The starting design is a 77-residue helical minibinder that lays its second and third helices against the large ribosomal subunit protein uL24 from Chloroflexota.

Target sequence: MKIRTDDTVLIIKGKDRGKQAKVKSVFPKQNRVIVEGINIALRHTKANQAVRQAGIIQKELPIAVANIALICSNCNKPTKVGLKIMDDGTKARVCGKCSYEQL

Starting binder sequence: SREEIRRRTDELERAVDRAEADPGIERSNELIDAQYDLFVALGEAGEDEDPDEARINRVIERAERLVPEFERAYRNQ

This is the structural model for those sequences.
């Protein structure tokens, strides 16, 4: 997975399209991420002893990586990220627009 | 843990099955809770992961199709 925790991403599909926010968690095997304030599901509760009135509880749910684009830290534009294997075997992320390499 | 991930996947699958059979606000809540709980378990797991990723992903995809339908159906804000 090319997206990392703390990356800034643009939402390009779905109900949150057009929003930018920071990645909280990544799930490489599910190809999904949790992004701050994105894909909020509304859980409806009824009044009971612990909750004096009916309400809505918000839960952040993961979204597919296909629905986001990385915002490059160098050019600050949404980009597709390439991978480059360096001479020492480490992987660098390469911005598709400005070619900035990030280890 | 692997056992917890399997347990949460089973619970999410049951929540999906119930929601498909008998849609309603309580089923929507169960689905949201089960999905959230599975991803908490996945986030706490190490890189020595369960090889049952295909099943886990299928159950997640089933749940993701239902949640937007419930939001549209029960948007009486």
């Amino acid at each position: 997975m090319k997206i990392r925790t703390d990356d800034t991403v643009l939402i390009i599909k779905g109900k949150d399209r057009g929003k930018q926010a920071k990645v909280k968690s990544v799930f490489p095997k599910q190809n999904r991420v949790i992004v701050e304030g994105i894909n909020i599901a509304l859980r409806h509760t009824k009044a009971n002893q612990a909750v004096r009135q009916a309400g809505i509880i918000q839960k952040e749910l993961p979204i597919a990586v296909a629905n986001i684009a990385l915002i490059c830290s160098n050019c600050n534009k949404p980009t597709k990220v390439g991978l480059k294997i360096m001479d020492d075997g480490t992987k660098a992320r390469v911005c598709g627009k400005c070619s900035y390499e990030q280890l | 843990s692997r056992e917890e991930i399997r347990r949460r996947t089973d619970e999410l699958e049951r929540a999906v099955d119930r929601a498909e059979a008998d849609p309603g606000i309580e089923r929507s809540n169960e689905l949201i809770d089960a999905q959230y709980d599975l991803f908490v378990a996945l986030g706490e797991a190490g890189e020595d992961e369960d090889p049952d990723e295909a099943r886990i992903n299928r159950v997640i995809e089933r749940a993701e199709r239902l949640v937007p339908e419930f939001e549209r159906a029960y948007r009486n804000q």

Helix 2 crosses the target's strands. At one end, binder N29 and D33 meet a patch formed by target R43, H44 and K59. At the other, binder F39 and L42 rest against target F27. Helix 3 adds salt bridges from binder E53, E64 and E71 to target K29, R32 and K15, respectively.

All structures and outcomes here come from a computational prediction, and real binding may differ. Each variant is built on the working design, the best one so far, and compared with it. Swaps are always in the binder, and target residues are labelled as such.

## Variant 1: Two sites on helix 2

N29Q + F39M changes an asparagine that touches target R43 and hydrogen-bonds to the target H44 backbone, and a phenylalanine nestled among target F27, R32 and P62. Predicted affinity falls sharply. Q29 keeps the hydrogen bond but leans on target H44 instead of R43, while M39 misses target R32. Losing the packing against both arginines may explain the drop, though the two effects cannot be separated.

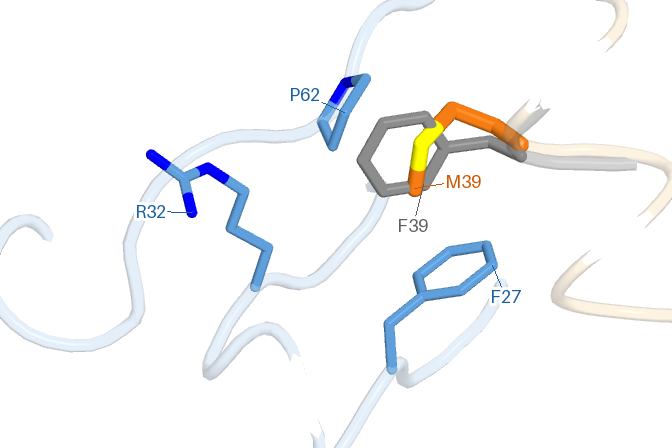
F39M beside target F27, R32 and P62, with the old side chain in gray, the new one in orange and target residues in blue. In every panel, a dashed line is a polar contact in that particular model; the description keeps to bonds found in a majority of the models.

## Variant 2: The loops

In G24S + E49V, the glycine has no stable contact with the target and the glutamate only grazes target K29. Predicted affinity is about the same, and the starting design stays. S24 and V49 are just as peripheral as the residues they replace, which probably leaves little to gain or lose.

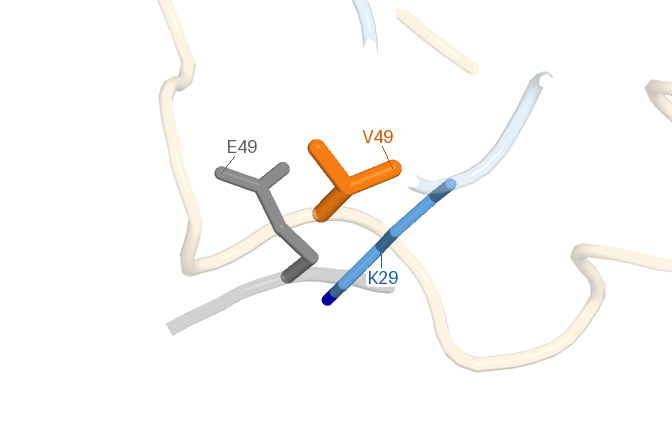
E49V near target K29.

## Variant 3: Aspartate and threonine

N29D + L42T puts a charge on the residue that meets target R43 and H44, and shortens the leucine lying against target F27 and Q30. The calculation strongly disfavors the pair. It cannot place this binder reliably, so there are no new contacts to show which swap is responsible.

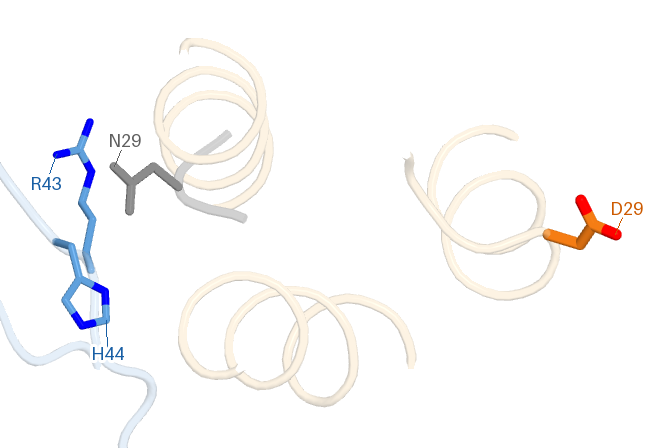
N29D with target R43 and H44, the variant overlaid on the earlier design's pose.

## Variant 4: Two small trims

Y36F + E64D removes the hydroxyl from a tyrosine resting on target K59 and shortens the acid paired with target R32. This is a poorer predicted binder. F36 touches target K59 and L61, and D64 keeps the salt bridge. Elsewhere, binder Q35 slips off target L61 and binder N57 off target Q30, so the cost may lie in a small shift of the overall fit.

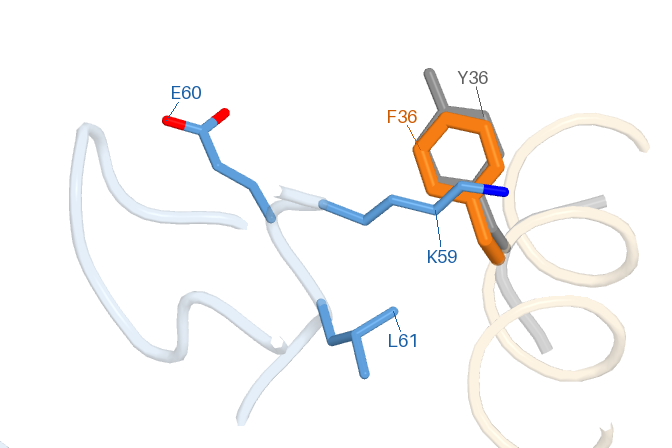
Y36F beside target K59, E60 and L61.

## Variant 5: Arginine and methionine

F39R + N57M replaces the ring among target F27, R32 and P62, along with an asparagine that touches target Q30 and hydrogen-bonds to the target K29 backbone. Predicted affinity falls. R39 reaches target I34, P62 and the E60 backbone but leaves target F27 and R32, while M57 keeps only the packing on target Q30. A positive charge plausibly suits a site next to an arginine less well than a flat ring does, although the other swap may contribute.

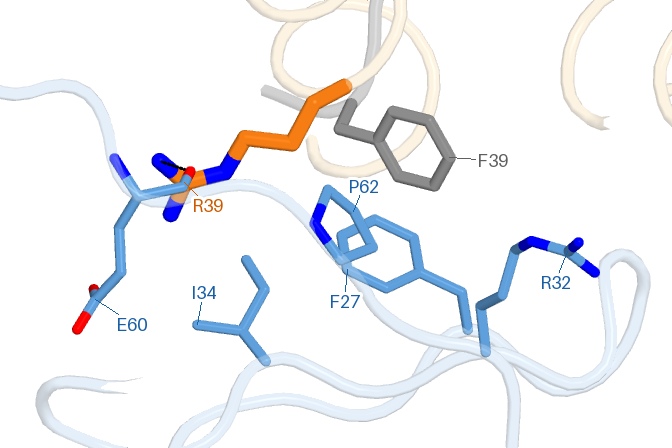
F39R among target F27, R32, I34, E60 and P62.

## Variant 6: Four scattered swaps

N29L + E49I + I60T + Q77I alters the asparagine at target R43 and H44, the glutamate grazing target K29, the isoleucine on target R32 and the free last residue. The set is disfavored by the calculation. I49 now touches target K29, T60 still meets target R32, and I77 stays clear. Leucine's side chain cannot hydrogen-bond to the target H44 backbone, a likely cost. Binder I25 and I32 also lose their contacts with target H44 and K59, respectively.

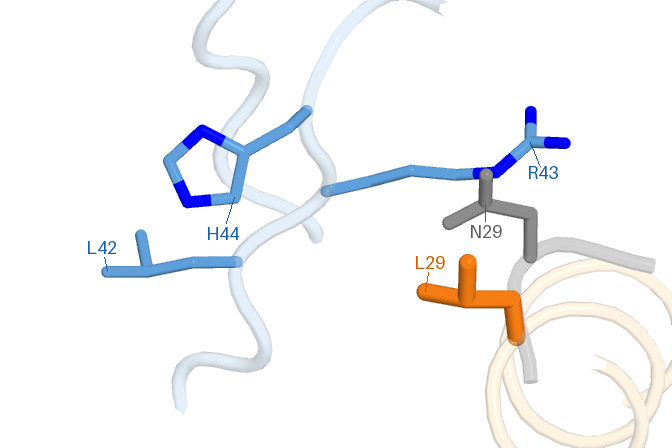
N29L beside target L42, R43 and H44.

## Variant 7: Tyrosine and threonine

N29Y + L42T revisits the asparagine at target R43 and H44 and the leucine on target F27 and Q30. The result is a poorer predicted binder. Y29 preserves the old contacts, but T42 no longer reaches target F27. Binder I25 also leaves target H44, and binder Q35 leaves target L61. Thinner packing along helix 2 is a reasonable explanation.

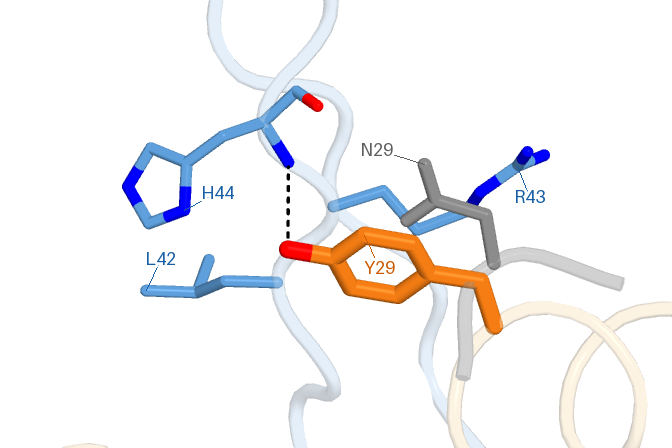
N29Y beside target L42, R43 and H44.

## Variant 8: Exchanging nonpolar side chains

L42I + I56M reshapes the leucine on target F27 and Q30 and an isoleucine that just brushes target Q30. The calculation has no clear preference, and neither swap is kept. I42 holds both contacts, and M56 settles against target Q30 as binder N57 loses its packing there. Position 42 seems to accept another nonpolar side chain of the same size.

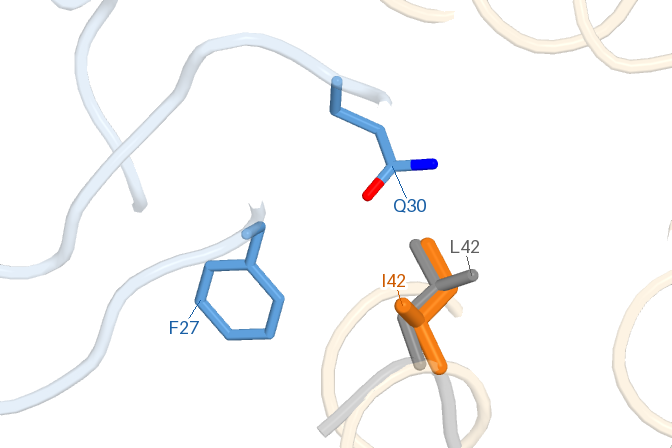
L42I with target F27 and Q30.

## Variant 9: The C-terminal end

Y74S + Q77M changes two residues that make no lasting contact with the target. Predicted affinity holds roughly level, so the working design is unchanged. Neither new side chain engages the target, which is probably why even removing a large ring matters little here.

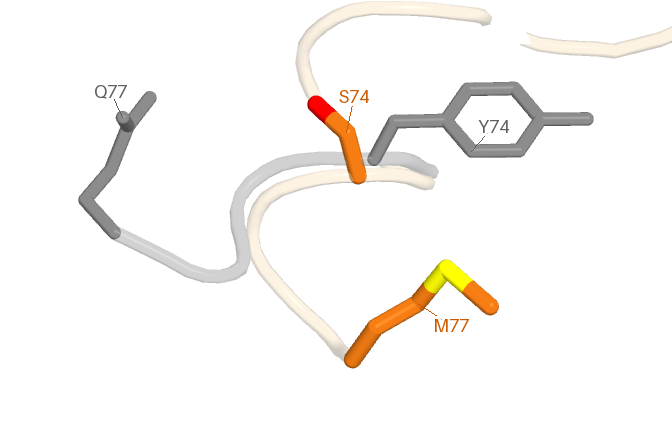
Y74S + Q77M, with the old binder overlaid on the new pose and no target residue near enough to draw.

## Variant 10: Alanine and histidine

N57A + V67H removes the amide that meets target Q30 and the target K29 backbone, and enlarges a valine with no firm contact. Predicted affinity hardly moves, and the pair is set aside. A57 loses both interactions, while H67 finds target L61. Binder Q35 comes off target L61 and binder L42 off target F27. Either the new contact offsets the losses or they are worth little in this design.

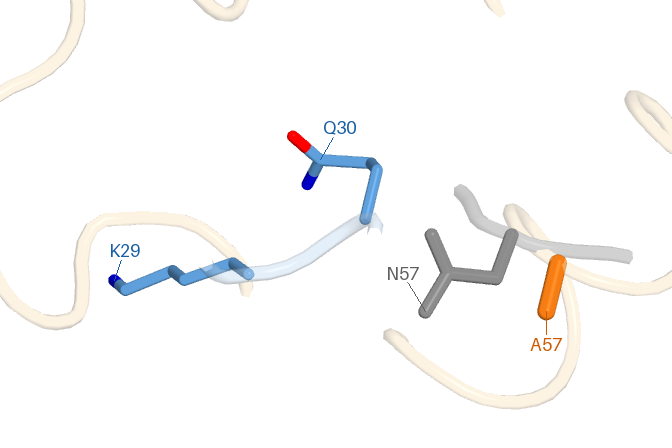
N57A near target K29 and Q30.

## Variant 11: Leucine and lysine

N57L + Q77K replaces the same asparagine at target K29 and Q30, together with the unengaged last residue. This is about as good a predicted binder as the working design, which stays. L57 only skims target Q30 and R32, and K77 finds no partner. With no obvious compensation this time, the hydrogen bond from position 57 looks dispensable in the starting design.

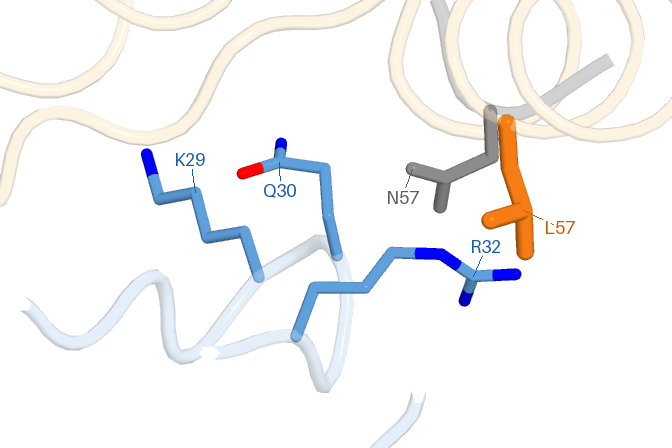
N57L near target K29, Q30 and R32.

## Variant 12: The middle of helix 2

I32M + D33W changes an isoleucine lying on target A41 and K59 and an aspartate that forms salt bridges with target R43 and K59. Predicted affinity falls. M32 makes only glancing contacts, and W33 lies against target R43 and I57 with no charge to offer. Binder I25 and N29 lose their hold on the target too. Both the missing salt bridges and the added bulk could be responsible.

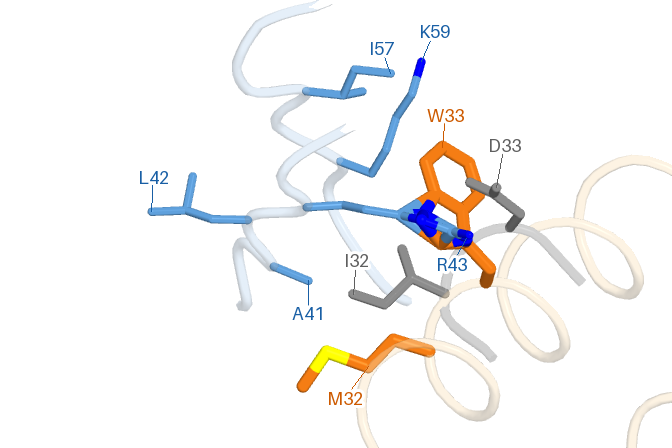
I32M + D33W with target A41, L42, R43, I57 and K59.

## Variant 13: Moving a negative charge

N29D + E71Q adds an acid at the site facing target R43 and H44 and removes the one paired with target K15. Predicted affinity rises, and this becomes the working design.

D29 keeps the old interactions and adds packing against target H44. Q71 takes up a different site, lying against target A41 and L42 and hydrogen-bonding to the latter's backbone. An amide can donate a hydrogen bond where a carboxylate cannot, which may enable the move. The gain comes although binder Q35 loosens from target L61 and binder R75 sits near the like charge of target K15. Since N29D also appears in the strongly disfavored variant 3, its partner swap seems to matter greatly.

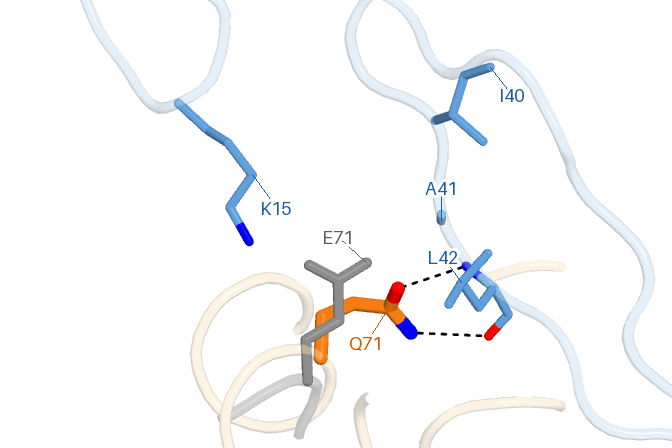
E71Q with target K15, I40, A41 and L42.

## Variant 14: Helices 1 and 2

Next comes V16I + I25L + D29N + Q35I. V16 is away from the interface, I25 touches target H44, D29 meets target R43 and H44, and Q35 only brushes target L61 and P62. The calculation favors the set, and all four swaps carry forward.

I16 stays clear, L25 and the restored N29 keep their positions' contacts, and I35 sits against target L61. Binder Y74 gains a backbone hydrogen bond to target H44, and binder R75 no longer crowds target K15, though binder F39 loses touch with target Q30. A nonpolar partner for target L61 is a plausible benefit, but no swap is isolated.

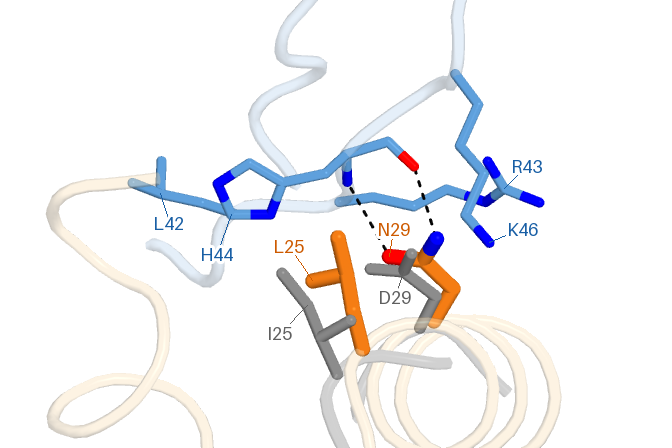
I25L + D29N with target L42, R43, H44 and K46.

## Variant 15: Phenylalanine and aspartate

L25F + N57D enlarges the leucine on target H44 and charges the asparagine at target K29 and Q30. It makes a poorer predicted binder. F25 still touches target H44, while D57 abandons its position's old partners for a salt bridge with target R32. Binder L42 loses target F27, and the hydrogen bond from binder Y74 disappears. These losses appear to outweigh the new charge pair.

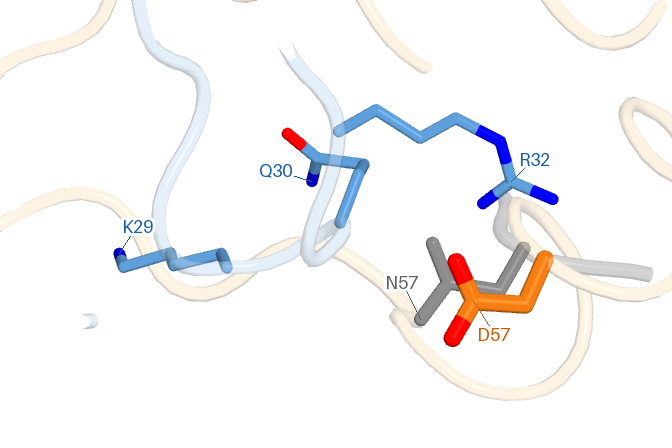
N57D near target K29, Q30 and R32.

## Variant 16: Histidine and asparagine

Y36H + E53N changes two residues that lean on lysines, the tyrosine on target K59 and the glutamate on target K29. This is a better predicted binder and becomes the working design. H36 hardly reaches target K59, but N53 stays against target K29 and hydrogen-bonds to target Q30, as binder N57 now does too. This small network of amides may explain the gain, though a contribution from H36 cannot be excluded.

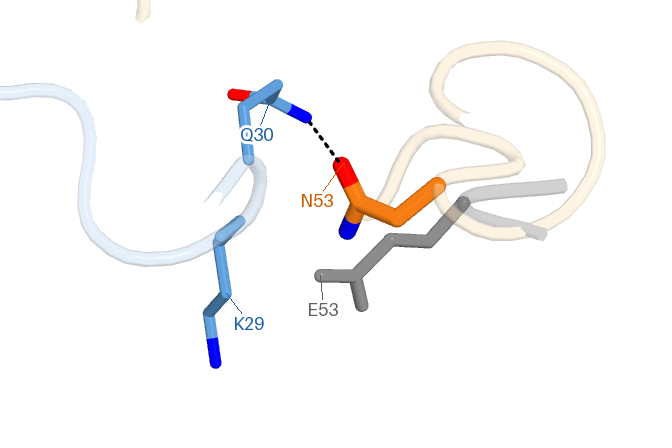
E53N with target K29 and Q30.

## Variant 17: Glutamate and methionine

N29E + F39M replaces the asparagine at target R43 and H44 and the ring that now touches target F27, Q30, R32 and P62. Predicted affinity falls steeply. E29 keeps its position's contacts and adds a hydrogen bond to target H44, but binder L25 and Y74 lose theirs with that histidine. M39 retains only target F27 and P62. As in variant 1, a flexible methionine seems unable to cover the ring's site, although both variants also lengthen residue 29.

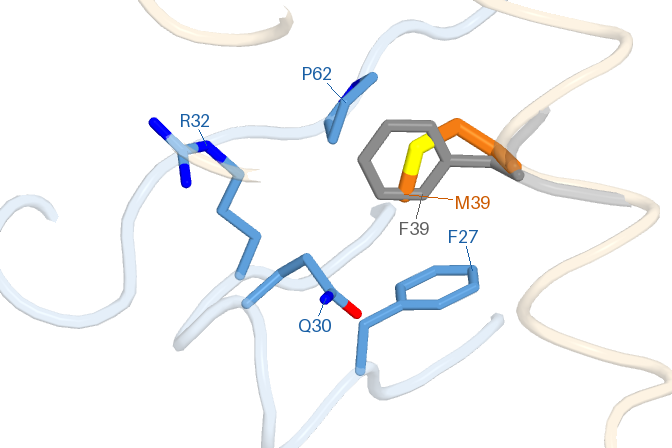
F39M among target F27, Q30, R32 and P62.

## Variant 18: Both interface helices

In I35T + D37L + I60L + Q71E, the isoleucines rest on target L61 and R32, respectively, the aspartate is free, and the glutamine holds target A41 and L42. The combination is heavily disfavored by the calculation. T35 and L60 keep their partners and L37 has none, while E71 returns to target K15 and gives up the backbone hydrogen bond. Binder N29, F39 and N57 each lose an interaction too. Alongside variant 13, this suggests that position 71 is more useful on the target strand than in a salt bridge.

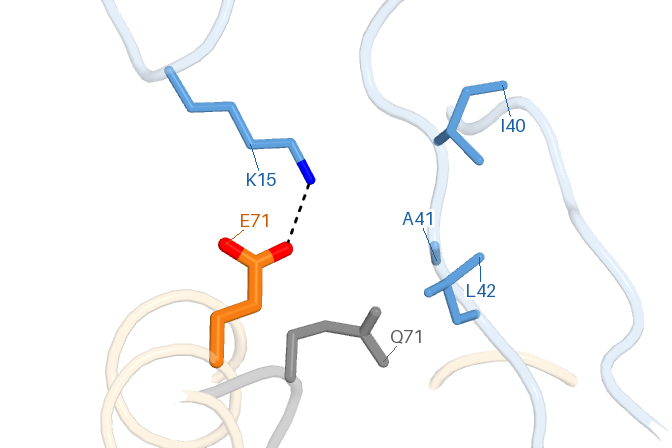
Q71E with target K15, I40, A41 and L42.

## Variant 19: Helix 3 and the tail

N57W + V67D + Q71L + N76H changes the asparagine bonded to target K29 and Q30, a valine grazing target L61, the glutamine at target A41 and L42, and a free tail residue. Predicted affinity falls. W57 keeps the bond to the target K29 backbone and touches target Q30 and N31, but loses the other hydrogen bond. D67, L71 and H76 make no stable contacts, and binder N29 and Y74 each lose an interaction with target H44. New backbone hydrogen bonds around target K29 apparently cannot make up for this.

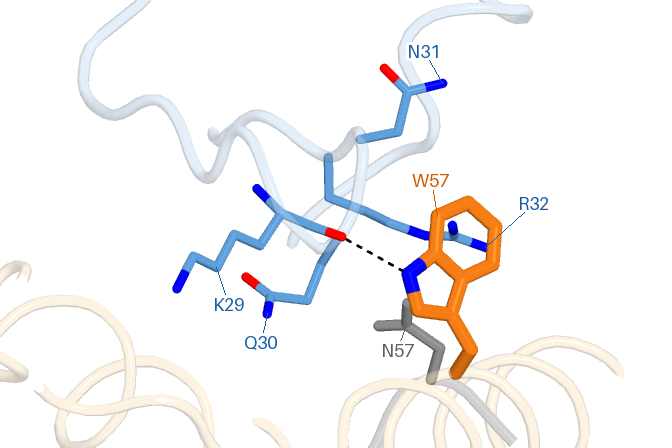
N57W with target K29, Q30, N31 and R32.

## What this target wants

The best design is variant 16, a far better predicted binder than the start. It carries V16I + I25L + Q35I + Y36H + E53N + E71Q, and its interface is modelled with confidence.

Final binder sequence: SREEIRRRTDELERAIDRAEADPGLERSNELIDAIHDLFVALGEAGEDEDPDNARINRVIERAERLVPEFQRAYRNQ

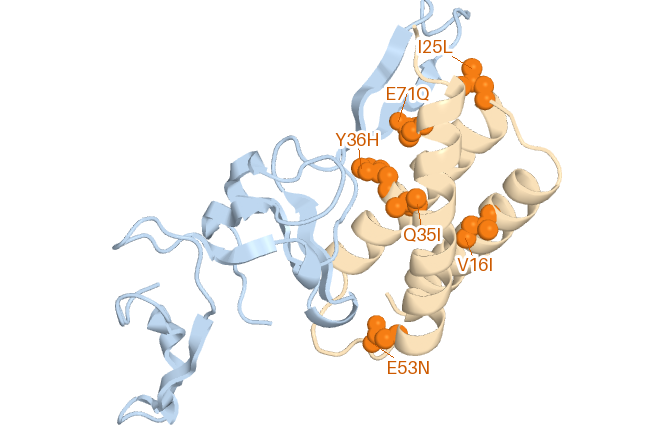
The final complex, with the target in pale blue, the binder in pale orange and side chains that differ from the start as orange spheres.

Every variant combines swaps, so preferences at single positions are inferences. Along helix 2, the predictions favor a nonpolar stripe: L25 on target H44, I32 on target A41 and K59, I35 on target L61, and leucine or isoleucine at 42 against target F27. Within it, the aromatic F39 spans target F27, Q30, R32 and P62. They also favor a short polar residue at 29 that bonds to the target H44 backbone, and an acid at 33 for target R43.

On helix 3, the predictions favor neutral amides at 53 and 57 around target K29 and Q30, though 57 is tolerant in the starting design, and glutamine at 71 for the target L42 backbone. Binder I60 and E64 supply packing and a salt bridge to target R32, and binder Y74 adds a backbone hydrogen bond to target H44.

The disfavored variants suggest avoiding methionine or arginine at 39, threonine at 42, long or nonpolar side chains at 29, bulk in place of the acid at 33, and loss of the amide at 71. Although this surface is rich in lysine and arginine, the predictions favor close packing and well-placed hydrogen bonds over simply adding salt bridges.